# Designing a nanobody against a bacterial methyltransferase

The target is a class I SAM-dependent methyltransferase from Pseudomonadota.

Target sequence: MTDTKPITEHWTHVASQWIDWAGRPGHDAFWKYRDGLAAYVGRGTGRALEIGCGEGRVSRELKSLGYDVTASDAVTAMLDAARRADSAHRYVLADAASLPFAPASFDLVMAYNVLMDLDDMAAALRDARRVLKPGGLLFVS

Starting nanobody, numbered sequentially along the chain: QVQLVESGGGLVQVGGSLRLSCVVSGSISDINLIGWYRQAPGKRREMVADIDIFDDTEYAGSVKGRFTISRDNAKKTSYLQMNNVKPEDTGVYYCRLLSFRSYWGQGTQVTVSS

Folding the sequences together gives this model.
């Protein structure tokens, strides 16, 4: 399916409704997969980046696992919600295709259920790998 | 509105040193990644050095060990220390700030003479 409109513009417009809906436990697949995510990623103390963090629920899981979490999103309202929920150690407004970090900065890069919402998924994946340390974990769902 | 202003360019002899500065002004809350690019006559603009919010750096292979990037967040300023300069370092040096989008300075000329 061809996306002919800016996805970030639409998410900016509907962010408050999404934030309200996403915060309700058990309403979508994330709550079903939470234990699997924790088992796969494992506990750690390294640097983690979440791309497309939304209101911060995955970032909060990474934080509970011990990671030093940087939460990024292209939508200001999403980051504001994530910040209010104390979801991460840092919050960065960023385009996933052009992340404002040096290469090999993170031990873990997380793109949970976000890549299909990006204007250029291939560029985002290339940049996620660029900022990931050699031997680091890239989680894409 | 964000502006980047480079300074410190000029004439420097082979083997000498020069320090470039880039001051960021305007309404921007975060300086996440800031760096330097250069363009020699007839060539493409190329990355020279970057520094991010963690102070992690990247350098072009041709300048590694000779150039050092740094920043002063209080002054919203990035510095490029150029040591042991070579003729191939001649070009216009541009400051780049990457936030949600890229912002560029107007450039400052560096000319290395023998």
């Amino acid at each position: 399916m061809t996306d002919t409109k800016p996805i970030t513009e639409h998410w900016t417009h509907v962010a408050s409704q999404w934030i309200d809906w996403a915060g309700r436990p058990g309403h979508d697949a994330f709550w079903k997969y939470r234990d699997g995510l924790a088992a796969y990623v494992g506990r750690g103390t390294g640097r983690a980046l979440e791309i497309g963090c939304g209101e911060g629920r995955v970032s909060r899981e990474l934080k509970s696992l011990g990671y030093d979490v940087t939460a990024s999103d292209a939508v200001t309202a999403m980051l504001d919600a994530a910040r209010r929920a104390d979801s991460a150690h840092r919050y960065v407004l960023a385009d996933a295709a052009s992340l404002p970090f040096a290469p090999a900065s993170f031990d873990l890069v997380m793109a949970y259920n976000v890549l299909m919402d990006l204007d250029d998924m291939a560029a985002a994946l290339r940049d996620a790998r660029r900022v990931l340390k050699p031997g680091g974990l890239l989680f894409v769902s | 509105q964000v502006q980047l202003v480079e300074s410190g360019g000029g004439l420097v002899q082979v083997g000498g040193s020069l320090r470039l500065s880039c001051v960021v002004s305007g309404s921007i809350s975060d300086i996440n990644l800031i760096g330097w690019y250069r363009q020699a006559p007839g060539k493409r603009r190329e990355m020279v050095a970057d520094i991010d919010i963690f102070d992690d750096t990247e350098y072009a292979g041709s300048v590694k060990g000779r150039f050092t990037i740094s920043r002063d967040n209080a002054k919203k300023t990035s510095y490029l220390q150029m040591n042991n300069v070579k003729p191939e370092d001649t070009g216009v040096y541009y400051c780049r700030l990457l936030s949600f989008r890229s912002y560029w300075g107007q450039g400052t000329q560096v000319t290395v003479s023998s």

All structures and binding outcomes here are computed predictions, not laboratory measurements.

## CDR2 and the neighboring loops

Problem: What does D56A, in the binder's CDR2, do to the starting design?

Solution: Predicted affinity is higher, and the change is kept. D56 forms a salt bridge with target R47, whereas alanine only grazes target A102 and S105. The contacts alone do not explain the gain.

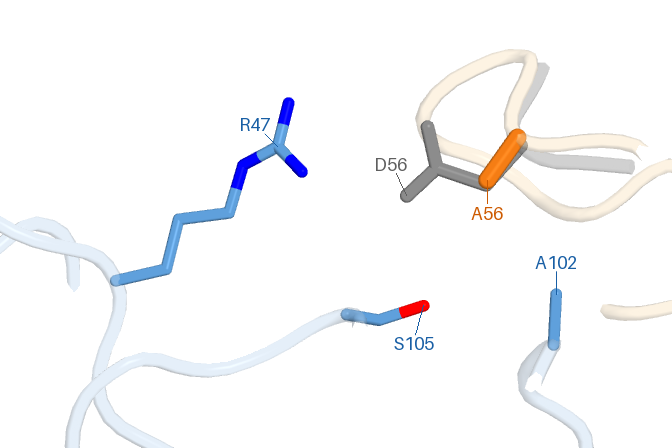
D56A beside target R47, A102 and S105, with the old side chain gray, the new one orange and target residues blue. These views use one predicted model apiece and draw its polar contacts as dashes; some don't hold up in repeat predictions, and the text doesn't count them.

Problem: How does L98N, in CDR3, compare with the best design so far?

Solution: It ranks lower, so leucine stays. Both side chains rest against target P100, and asparagine adds a hydrogen bond to target S98. That bond probably cannot make up for a less hydrophobic contact with the proline ring.

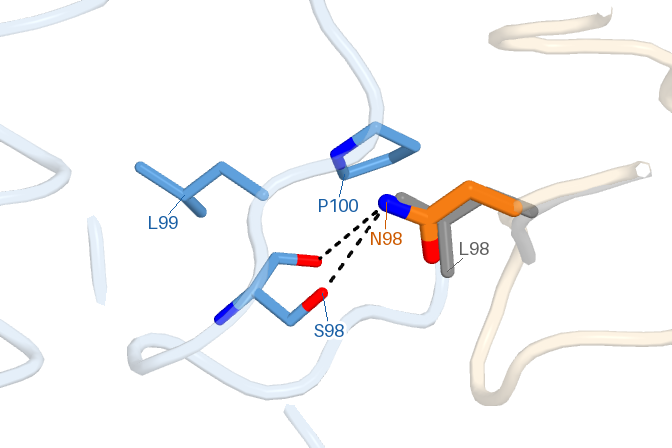
L98N near target S98, L99 and P100.

Problem: What happens with N32H/D52N, spanning CDR1 and CDR2?

Solution: The calculation strongly disfavors the pair, and it is dropped. Binder N32 lies against target V92 and P100, while binder D52 touches target F101 and hydrogen-bonds to S105 and the A102 backbone. The new design cannot be placed reliably on the target, and the two effects cannot be separated.

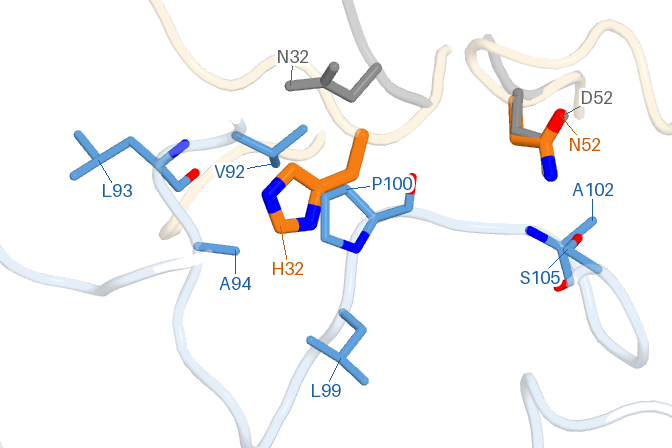
N32H/D52N laid onto the earlier pose, near target V92, P100, A102 and S105.

Problem: What about F54Y, which adds a hydroxyl in CDR2?

Solution: Predicted affinity is far lower. F54 sits among target R47, R90, F101 and F106, and with tyrosine no dependable binding geometry emerges. The site may lack room or a partner for the hydroxyl.

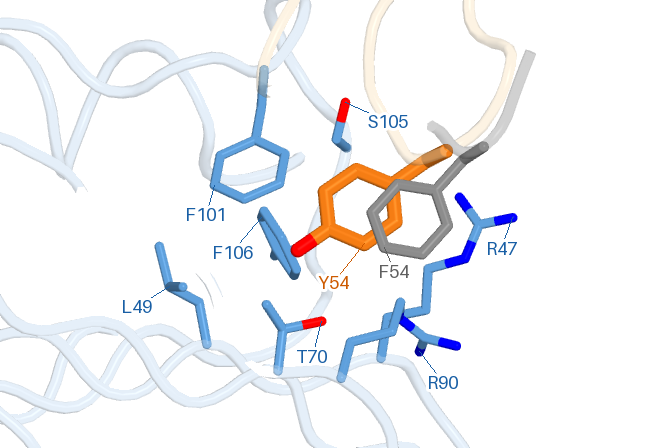
F54Y laid onto the earlier pose, among target R47, R90, F101 and F106.

Problem: How does the binder respond to D52I in the same loop?

Solution: The predicted effect is strongly negative, and the binder's placement becomes uncertain. Isoleucine cannot reproduce aspartate's hydrogen bonds to target A102 and S105. Both replacements tried here also remove a negative charge, which may matter.

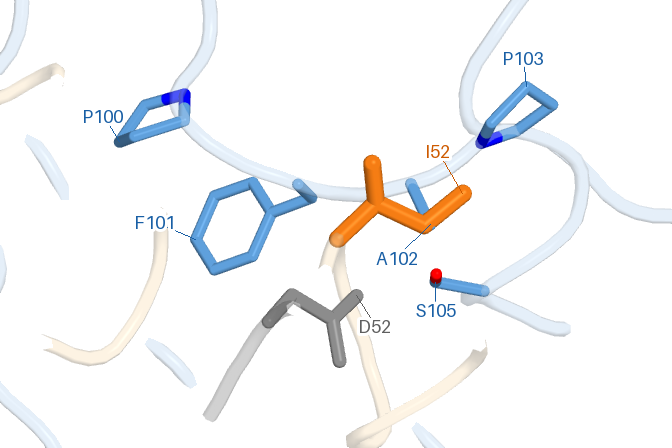
D52I laid onto the earlier pose, beside target F101, A102 and S105.

## CDR1 and the edge of CDR2

Problem: What does the larger side chain of L33W do in CDR1?

Solution: It is predicted to be harmful. Leucine contacts target P100 and F101; tryptophan meets F101 and A102, and the binder shifts. Binder I28 reaches target T76, L79 and D80, but binder D52 loses its packing and hydrogen bonds, suggesting that the bulky ring displaces CDR2.

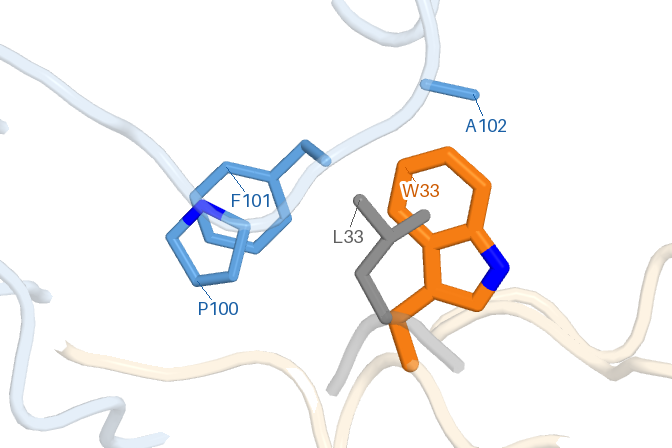
L33W next to target P100, F101 and A102.

Problem: And if D30N removes a charge from CDR1?

Solution: The design ranks lower. Either residue only brushes target Y91, so local contacts offer little explanation. Farther away, the hydrogen bond between binder D52 and target S105 disappears.

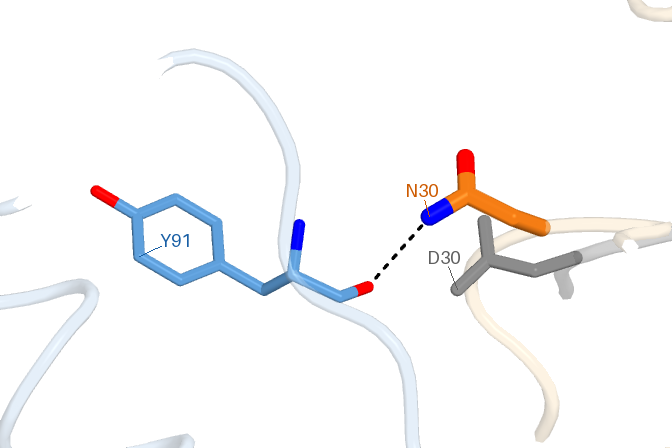
D30N beside target Y91.

Problem: How does N32S/E58N fare across CDR1 and CDR2?

Solution: The calculation favors it, and both changes join D56A. Serine keeps asparagine's contacts with target V92 and P100, while binder position 58 lets go of target P103.

Binder I28 now meets the target helix at T76 and L79, and its backbone hydrogen-bonds to R83. Meanwhile, binder D52 and F54 leave target F101, and D52 loses its bond to target S105. The helix contacts may outweigh these losses, though neither change can be credited alone.

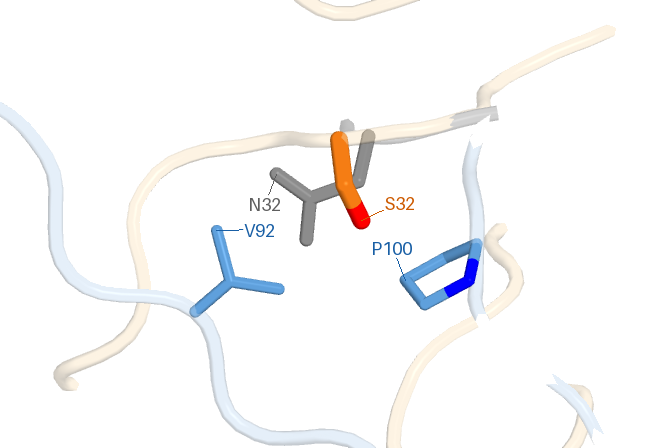
N32S against target V92 and P100.

## The CDR2 tip and the start of CDR1

Problem: What follows when F54D puts an acid at the CDR2 tip?

Solution: Predicted affinity is much lower, with no trustworthy model of the complex. F54 now nestles against target R47, R90, S105 and F106. Those arginines might seem to invite an acid, but they probably serve as packing surfaces for the ring.

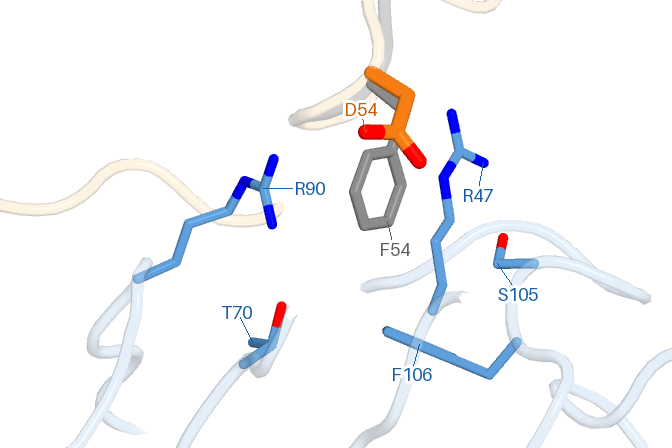
F54D laid onto the earlier pose, near target R47, R90 and F106.

Problem: What about a neutral, polar residue there, with F54Q?

Solution: This ranks far lower than the best design so far, and its position on the target is unresolved. Taken with tyrosine and aspartate, glutamine suggests that the site around target R47, R90 and F106 prefers a wholly nonpolar ring.

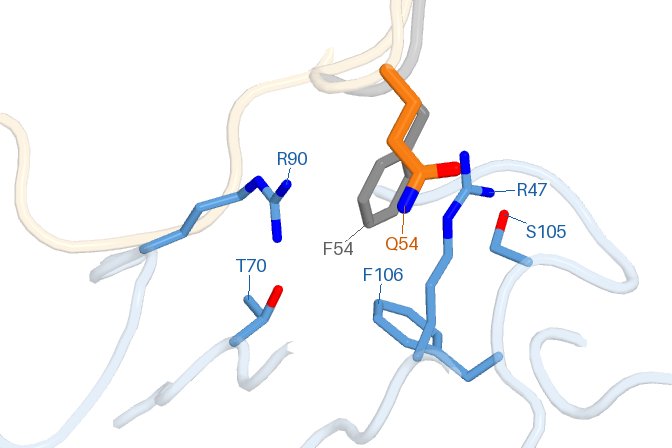
F54Q laid onto the earlier pose, near target R47, R90 and F106.

Problem: What is the effect of I28Q/S29I in CDR1?

Solution: The predicted effect is negative. Q28 keeps the backbone bond to target R83 but gives up isoleucine's packing against T76 and L79. I29 touches target L79 and L93, losing serine's V92 contact and hydrogen bond to the L93 backbone. Binder D30 also comes away from target Y91. Any of these losses could contribute.

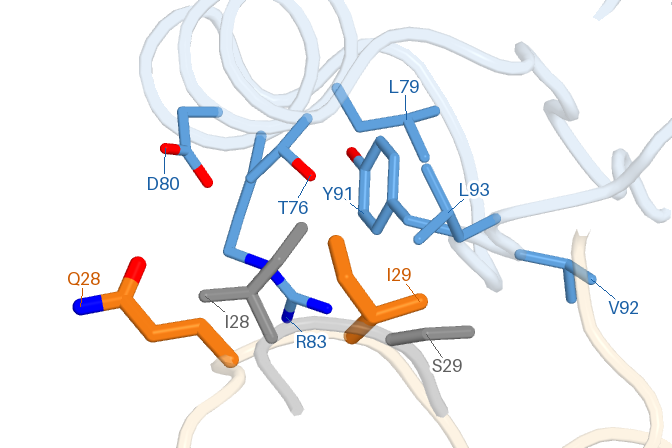
I28Q/S29I with target T76, L79, R83, V92 and L93.

Problem: Where does I53T, in CDR2, rank?

Solution: Far lower, and the calculation settles on no clear arrangement. I53 leans on target R90 and F101, and the smaller, more polar threonine likely covers that surface poorly.

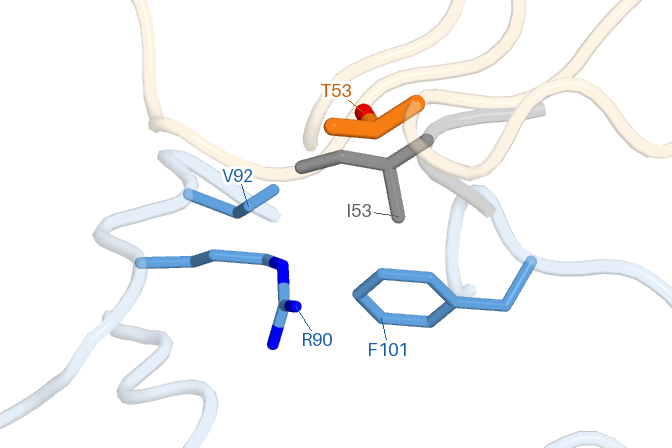
I53T laid onto the earlier pose, by target R90, V92 and F101.

Problem: How does I28W play out in CDR1?

Solution: It is predicted to be very harmful. Isoleucine engages target T76, L79 and R83, while tryptophan finds no lasting contact. Binder S29 also loses target V92 and L93, although binder I31 picks up V92, and binder L33 and D52 reach target F101. The ring may be too large to sit against the helix.

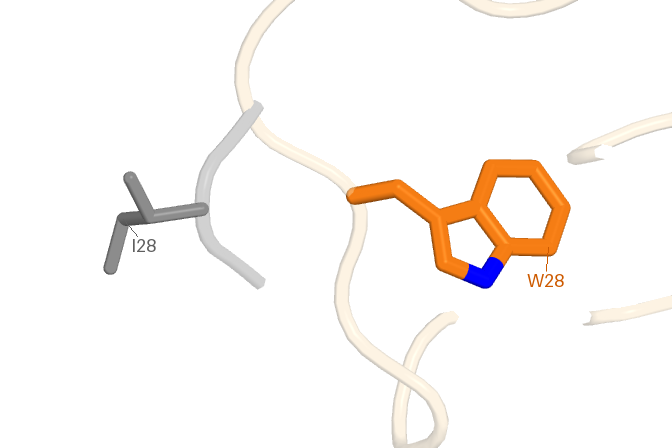
I28W, with the old binder laid onto the new pose.

## CDR3 and CDR1

Problem: What does F100M do in CDR3?

Solution: Predicted affinity is much higher, and the change is carried forward. F100 contacts target L93, A94 and D95; methionine keeps these and adds A74. Its flexible chain may fit this surface better than a rigid ring, even though the backbone hydrogen bond to target L93 is lost and binder L33 eases off target P100.

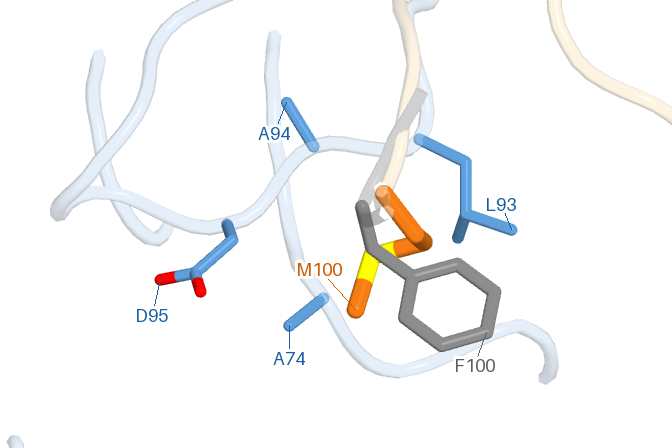
F100M against target A74, L93, A94 and D95.

Problem: How do two conservative CDR1 changes, S29T/L33V, compare with the best design so far?

Solution: They are disfavored by the calculation. Threonine preserves serine's packing and hydrogen bond with target L93 but loses V92. Valine trades leucine's faint touch on target P100 for contact with F101. Either change could be responsible.

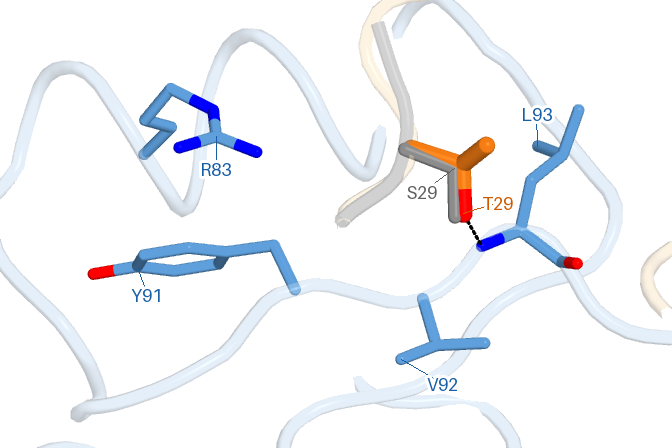
S29T near target Y91, V92 and L93.

Problem: What comes of I28N/M100D, in CDR1 and CDR3?

Solution: The design ranks far lower. N28 gives up packing against target T76, L79 and D80 and only skims R83. The binder shifts, and D100 leaves methionine's site for target L79 and Y91, forming a salt bridge with R83 but approaching the like-charged D80.

Binder S29 loses target V92 and L93, while binder L33, D52 and L98 gain contacts. Removing two hydrophobic anchors at once plausibly drives the rearrangement.

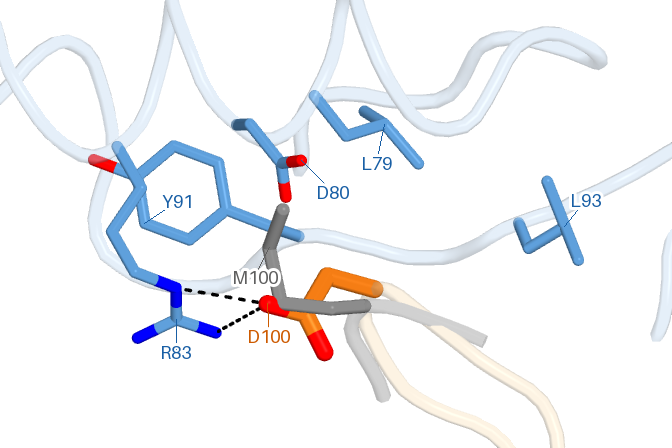
M100D near target L79, D80, R83 and Y91, with the old binder laid onto the new pose.

## The whole interface

The best design overall is N32S/D56A/E58N/F100M. It ranks far higher than the start, and its interface is predicted with confidence.

Final sequence: QVQLVESGGGLVQVGGSLRLSCVVSGSISDISLIGWYRQAPGKRREMVADIDIFDATNYAGSVKGRFTISRDNAKKTSYLQMNNVKPEDTGVYYCRLLSMRSYWGQGTQVTVSS

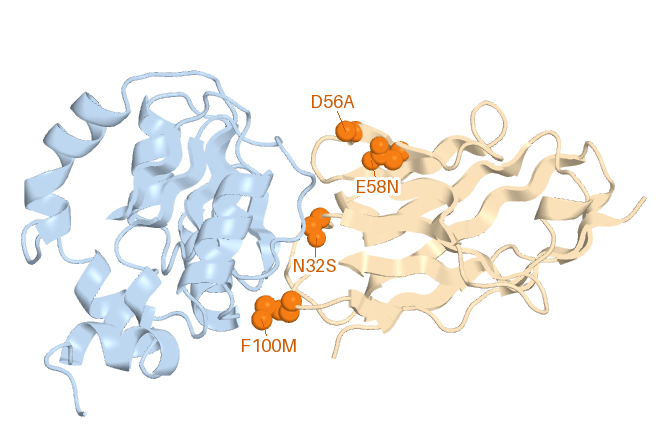
The final complex, with the target pale blue, the binder pale orange and the side chains of N32S/D56A/E58N/F100M as orange spheres.

The predictions favor a binder with nonpolar side chains of the right size at several sites. In CDR1, that means I28 against the target helix at T76, L79 and D80. In CDR2, it means I53 on target R90 and F101, and the plain ring of F54 among target R47, R90 and F106. In CDR3, it means L98 on target P100 and a flexible M100 across target A74 and L93 to D95.

Small polar residues fill in between. Binder S29 and S99 hydrogen-bond to the target's L93 backbone, binder D30 pairs with target R83 and Y91, and binder S32 rests on target V92 and P100. Binder positions 56 and 58 do not appear to need their acids.

The predictions argue against tryptophan at binder positions 28 and 33, more polar residues at 53, 54 and 98, and the changes D30N and D52I. On this target, they tend to favor well-fitted packing over an added hydrogen bond or salt bridge.